The target is a bacterial NIPSNAP domain-containing protein.

Target sequence: MILVREVFQLKVGKAKEAKALYHEASAIAKKYSMPEGRALTDLTGAYYTFVWENTYPSLAEWEKGMSDPRGAEEWGAWYQKFAPLLDGGHREIFSIVE

Starting minibinder sequence: SKYAGVPLSSLSPEELVELLKEQLAKVRGDPKKVTGVAYYYFMMQMMNFRQPLPEEVFEALREEGGLSPEQVEEIRRQLEELRRQQ

Modelled complex:
Amino acid sequence: MILVREVFQLKVGKAKEAKALYHEASAIAKKYSMPEGRALTDLTGAYYTFVWENTYPSLAEWEKGMSDPRGAEEWGAWYQKFAPLLDGGHREIFSIVE
Amino acid sequence: SKYAGVPLSSLSPEELVELLKEQLAKVRGDPKKVTGVAYYYFMMQMMNFRQPLPEEVFEALREEGGLSPEQVEEIRRQLEELRRQQ
């Protein structure tokens, strides 16, 4: 099992919009039977941090999800709204200790 | 699809463009949906640090997606602005 964590740095004042777009993304994921995961915001650390994380059986399974053509137009429409909220970010991937 | 279950990181530039063309053909004639597919492909390229978008992408928006030259140029401007902000 692996944990894949997307750590986004939001532009100042964009947290409410990012939360709404996360729920929209979760609805798209549900429609196509994709992992919905969970979202986190900073309680400490850098202000305006927005985190999404999901678990996958392996890197190979995560990569297969990345090539899934289902919902490309819906994910694209979502990204058109989400990308302007960002100042940057990074990805963290961990092995889950079982 | 020919690319179902194949990781995007394993596809050649030509195979990525072919995958894009398949998606565009499904939404041909709907500028909103064609724009959505273009943004999806851009998102995937940003995540893999493949920049700039190949010119073949913009040709496909017109040829397979059925957008006008003016619509393609607007998308190009929007995507370039997003890239500069990153």

All structures and binding effects described here are computed, and none is measured.

## Variant 1: L82→Y

The replacement L82→Y, in binder helix 4, gives much lower predicted affinity than the starting design, which remains the baseline. Leucine rests against target A83 and P84, a small nonpolar patch suited to an aliphatic side chain. With tyrosine the binder cannot be placed reliably, so we can only infer that the larger, polar-tipped ring fits poorly.

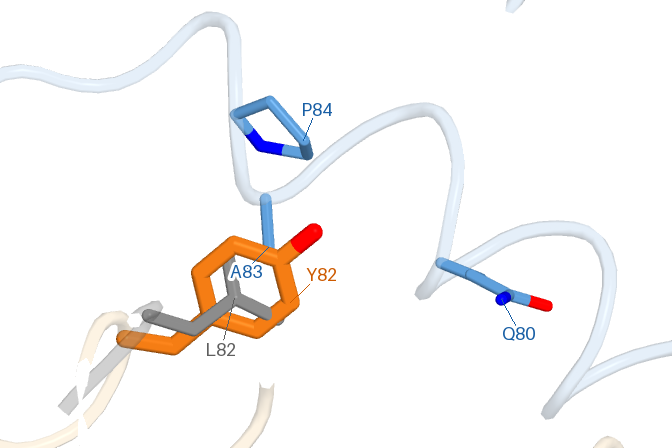
L82→Y beside target Q80, A83 and P84, with the old side chain in gray, the new one in orange and target residues in blue. Only one of the repeated predictions is pictured each time, with dashes for its possible hydrogen bonds; only those that persist from model to model count as bonds in the text.

## Variant 2: Y39→L/M43→L

Y39→L/M43→L, in binder helix 2, is strongly disfavored by the calculation. In the baseline, binder Y39 lies over target G76 and Q80, and binder M43 meets target Y79. The variant yields no dependable complex. Leucine may substitute poorly for a flat ring or for a long, flexible chain, but the two effects cannot be separated.

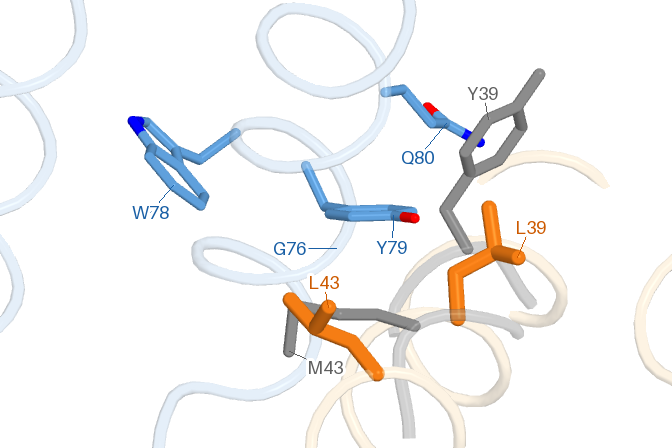
Y39→L/M43→L with target G76, W78, Y79 and Q80.

## Variant 3: V6→I/Y39→R

With V6→I/Y39→R, the design is far less likely to bind, by the model, and has no trustworthy placement. V6, in the binder's N-terminal loop, makes a backbone hydrogen bond to target S67 that isoleucine could in principle keep. Arginine puts a flexible, charged chain where a ring covered target G76. That looks the more disruptive change, although neither is tested alone.

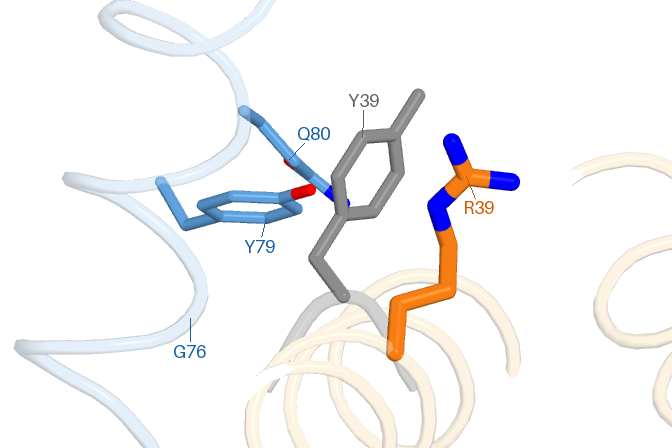
Y39→R with target G76, Y79 and Q80.

## Variant 4: M44→I

M44→I, in binder helix 2, makes predicted affinity much higher, and this variant becomes the baseline. Methionine sits against target M66, whereas isoleucine only grazes it, so the contacts do not explain the gain. Perhaps the shorter, less flexible side chain lets the surrounding surfaces settle together more easily.

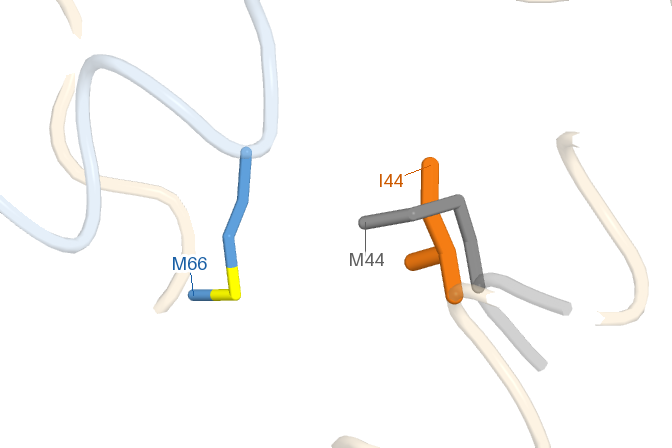
M44→I next to target M66.

## Variant 5: I44→M/L82→I

I44→M/L82→I is predicted to be strongly deleterious. The restored methionine again presses against target M66, while binder I82 keeps target A83 but loses P84. Undoing the previous gain could account for the whole decline, so the cost of changing the branching at binder position 82 is uncertain.

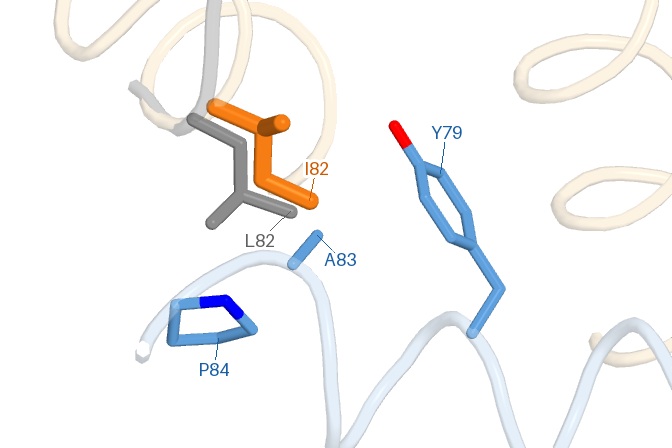
L82→I with target Y79, A83 and P84.

## Variant 6: P7→L/F42→M

With P7→L/F42→M, the modelled interface deteriorates sharply. In the binder loop, leucine contacts target E63 as proline does, but the backbone bond from binder V6 to target S67 disappears. In helix 2, methionine hardly reaches target Y79, against which F42 rests. Either a looser loop or the loss of an aromatic pairing could be responsible.

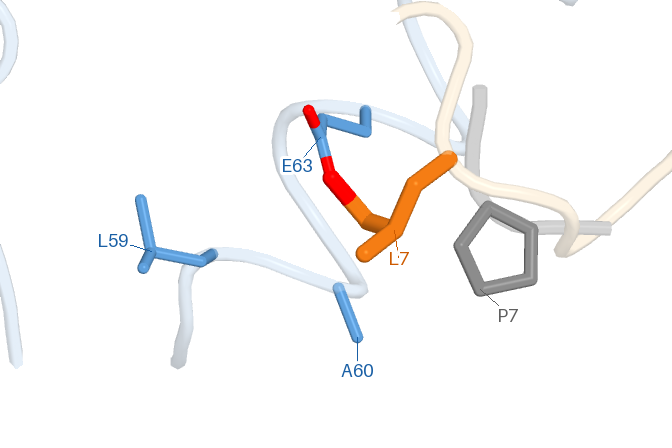
P7→L with target L59, A60 and E63.

## Variant 7: P7→K/L82→F

For P7→K/L82→F, predicted affinity is much lower. Despite its complementary charge, the lysine only brushes target E63, and binder S9 loses its hydrogen bond to that glutamate. Binder F82 retains target P84 but gives up A83. This fits the idea that a ring suits the patch poorly, though the loop replacement may share the blame.

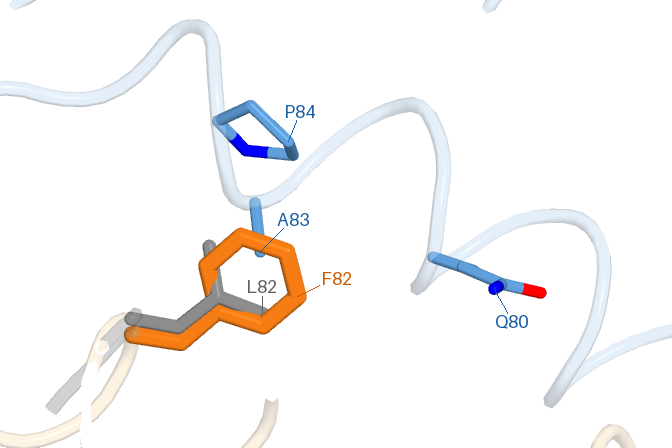
L82→F with target Q80, A83 and P84.

## Variant 8: L8→F/N48→S

L8→F/N48→S is disfavored by the calculation. At binder loop position 8, the side chain trades the hydrophobic target M66 for the polar S67. In helix 2, binder N48 hydrogen-bonds to target R91, which the shorter serine scarcely reaches. Both changes plausibly cost something, and a new contact between binder Y39 and target Y79 does not compensate.

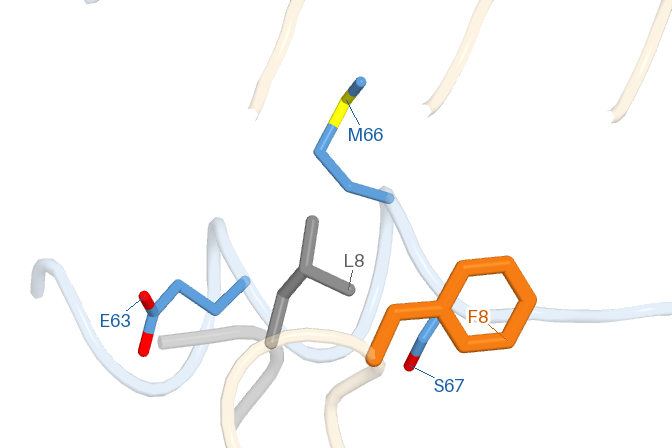
L8→F with target E63, M66 and S67.

## Variant 9: L19→S/Q85→W

L19→S/Q85→W, in binder helices 1 and 4, lowers predicted affinity. Both original residues are marginal to this interface; serine stays so, while tryptophan settles against target L86 and G88. The binder shifts, and among other changes its K33 gains a salt bridge to target E73 while its M47 leaves target E6 and F8. With so much rearranged, no single cause stands out.

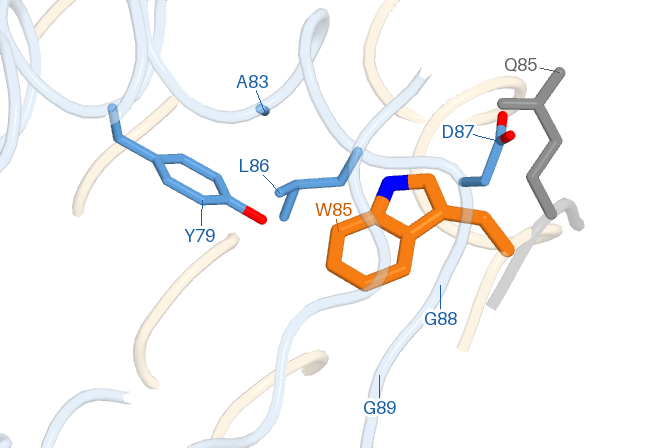
Q85→W near target L86, D87 and G88, with the old binder superimposed on the new pose.

## Variant 10: L8→A/Y40→W

With L8→A/Y40→W the modelled interface improves, and both replacements join I44 in the baseline. Binder A8 still contacts target M66 and adds a backbone-to-backbone hydrogen bond with target E63, while binder P7 picks up target K64.

In helix 2, binder Y40 hydrogen-bonds to the backbone of target D68 and contacts target A72 and W75. Tryptophan instead lies across target P69 and A72, a nonpolar surface that should suit a broad indole. The gain may come from this fit, from a closer approach of the loop, or from both.

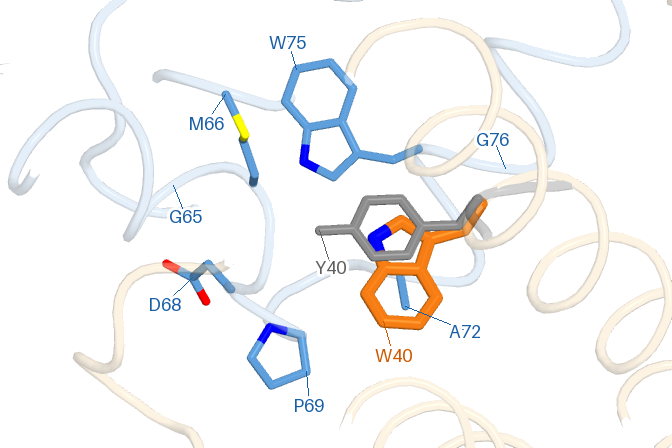
Y40→W with target D68, P69, A72, W75 and their neighbors.

## Variant 11: P7→W/M43→V

P7→W/M43→V leaves the design much less likely to bind, by the model. Tryptophan abandons proline's contact with target K64 and only skims target W62. Binder M43 spans target W78 and Y79, but the shorter valine reaches only the latter. The binder also shifts, losing its loop's backbone bonds to target E63 and S67. Added bulk in the loop and lost reach in helix 2 are both plausible causes.

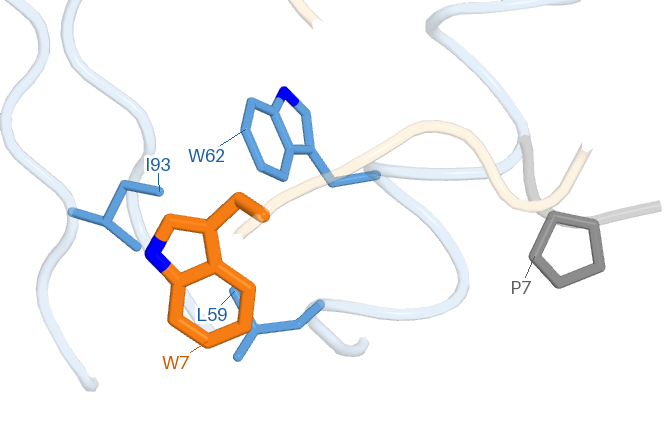
P7→W near target L59, W62 and I93, with the old binder superimposed on the new pose.

## Variant 12: V27→T/W40→H

V27→T/W40→H is heavily disfavored by the calculation. Binder position 27, in helix 1, stays at the fringe of target E73. Histidine keeps target A72 but exchanges P69 for W75, and the binder moves, its loop now bonding to target R70 instead of E63 and S67. The smaller, more polar ring may anchor helix 2 less well, though threonine could also disturb the binder's own packing.

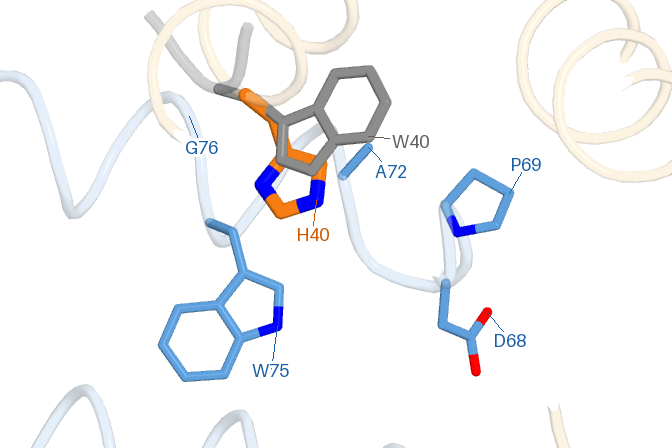
W40→H with target D68, P69, A72, W75 and G76.

## Variant 13: Y39→I

On its own, Y39→I is predicted to be deleterious. Isoleucine keeps target G76 and Q80 and adds Y79, and new hydrogen bonds appear elsewhere. However, binder L19, M43 and M47 lose target S67, W78 and F8, respectively. Glycine leaves a flat spot on the target helix, which a ring probably covers better than a branched chain does.

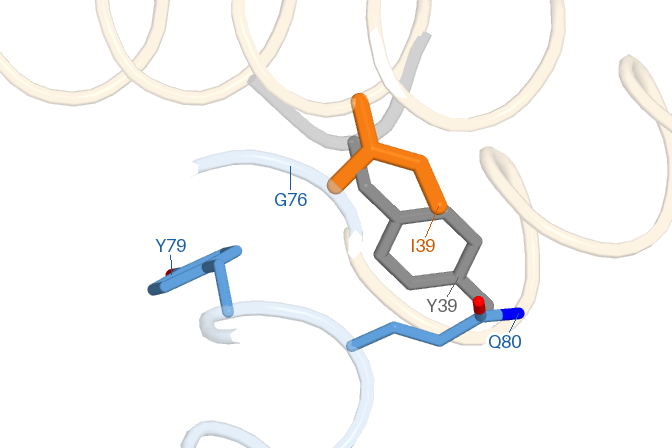
Y39→I with target G76, Y79 and Q80.

## Variant 14: Y39→N

With Y39→N, predicted affinity is again lower. Asparagine meets target G76 and Q80 just as tyrosine does, so the contact partners offer no explanation. Since both a nonpolar and a polar substitute fall short, the likeliest reading is that the size and shape of the ring matter.

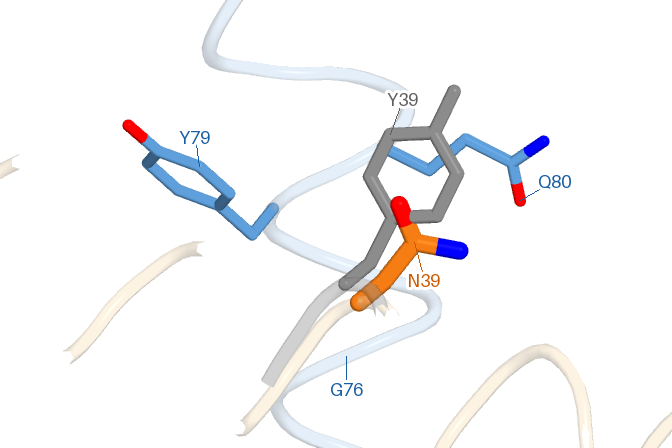
Y39→N with target G76, Y79 and Q80.

## Variant 15: P7→F

P7→F is predicted to be neutral, and the baseline keeps proline. Phenylalanine leaves target K64 for glancing contact with target W62 and E63. The backbone bonds of binder V6 and A8 disappear, while binder L11 gains target S67. The loop seems to have more than one acceptable arrangement, which cautions against blaming earlier declines on those bonds alone.

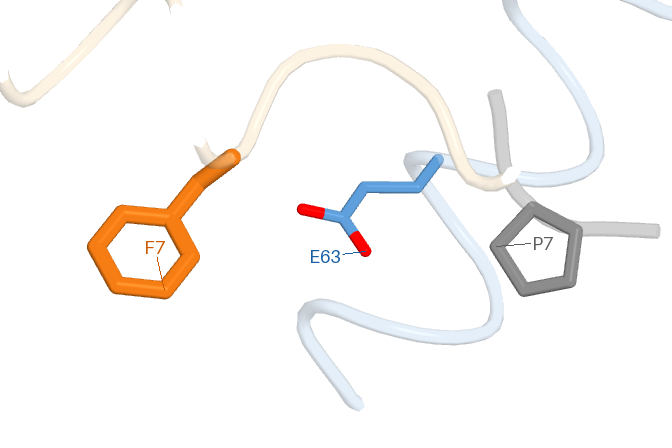
P7→F near target E63, with the old binder superimposed on the new pose.

## Variant 16: Q85→H

Q85→H, at the end of binder helix 4, leaves predicted affinity essentially unchanged and is not carried forward. In this baseline, glutamine hydrogen-bonds to target K11; histidine loses that bond and sits at the edge of target L86 and D87. Such a peripheral bond may be worth little because water competes for both partners.

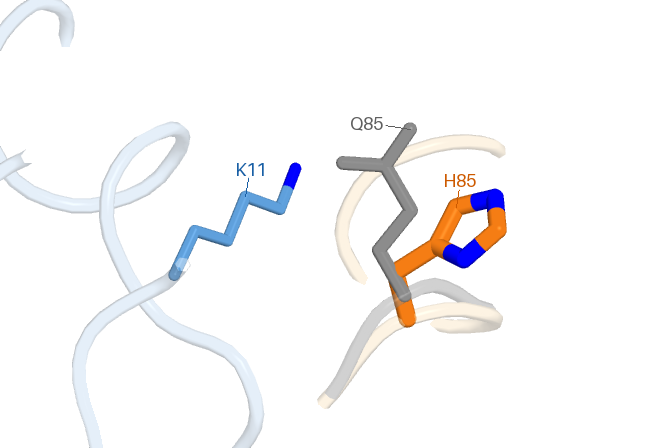
Q85→H with target K11.

## Variant 17: Q85→N

Q85→N is neither favored nor disfavored by the calculation, so glutamine stays. The shorter amide also gives up target K11 and makes only faint contact with target L86 and D87. This supports the inference that the bond is dispensable.

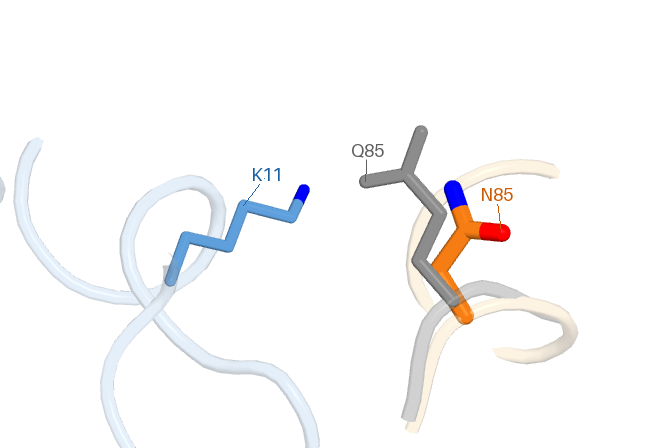
Q85→N with target K11.

## Variant 18: G36→A

G36→A, in binder helix 2, is predicted to be beneficial and enters the baseline. Glycine lies loosely opposite target A72, E73, G76 and A77, whereas alanine makes real contact with target E73 and A77. Binder Q23 also gains target A72. The methyl group probably fills a small gap, and alanine's greater helix propensity may help too.

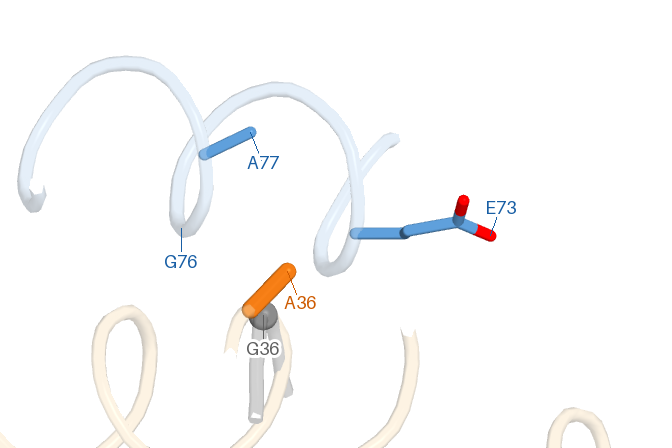
G36→A with target E73, G76 and A77.

## Variant 19: Q23→R

With Q23→R, in binder helix 1, the modelled interface deteriorates markedly. Glutamine lies against target P69 and A72; arginine keeps the proline and hydrogen-bonds to its backbone, but loses the alanine. Binder V6 and S9 lose their bonds to target S67 and E63, and binder L19 comes away from target S67. Accommodating the longer, charged chain apparently costs more than its new bond returns.

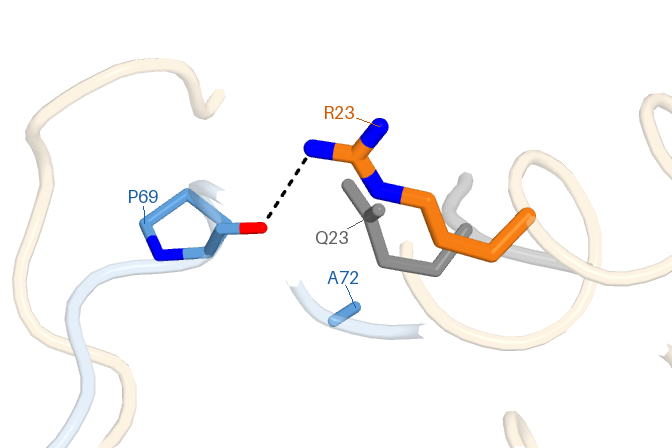
Q23→R with target P69 and A72.

## The resulting design

The best design combines L8→A/G36→A/Y40→W/M44→I. Its predicted affinity is much higher than that of the starting design, and its interface is modelled with confidence.

Final sequence: SKYAGVPASSLSPEELVELLKEQLAKVRGDPKKVTAVAYWYFMIQMMNFRQPLPEEVFEALREEGGLSPEQVEEIRRQLEELRRQQ

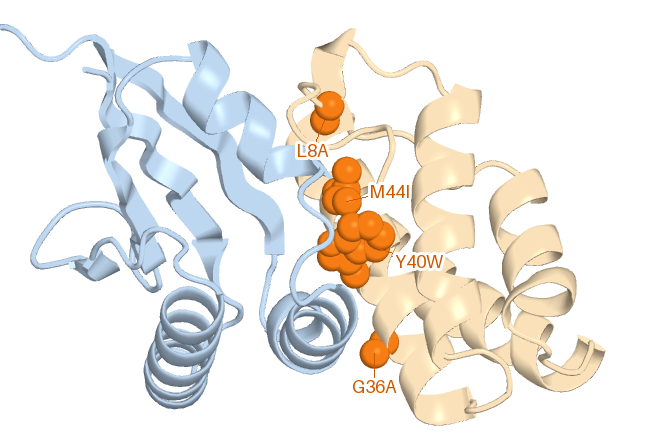
The final complex, with the target in pale blue, the binder in pale orange and the side chains that differ from the start as orange spheres.

## What this target wants from a binder

The predictions favor a largely nonpolar face on binder helix 2, laid along the target from P69 to Q80. They prefer alanine at binder position 36 against target E73 and A77, and tyrosine at 39 over target G76, Y79 and Q80. Binder W40 covers target P69 and A72, while binder F42 and M43 engage target Y79, with the methionine also reaching target W78. Support for these last three binder residues comes only from paired replacements. At binder position 44, isoleucine is strongly preferred to methionine despite making little direct contact.

Around this center, the calculation favors binder L82 on target A83 and P84, and binder Q23 on target P69 and A72. The binder loop runs along target E63, M66 and S67, with alanine at position 8 favored in combination with W40. Binder position 85 tolerates histidine or asparagine, and position 7 tolerates phenylalanine.

In the binder, the predictions argue against rings at 82, arginine at 23 and loss of the ring at 39, and more tentatively against smaller side chains at 40, 42 and 43. Overall, they appear to reward a close fit of shape more consistently than an added hydrogen bond or charge pair.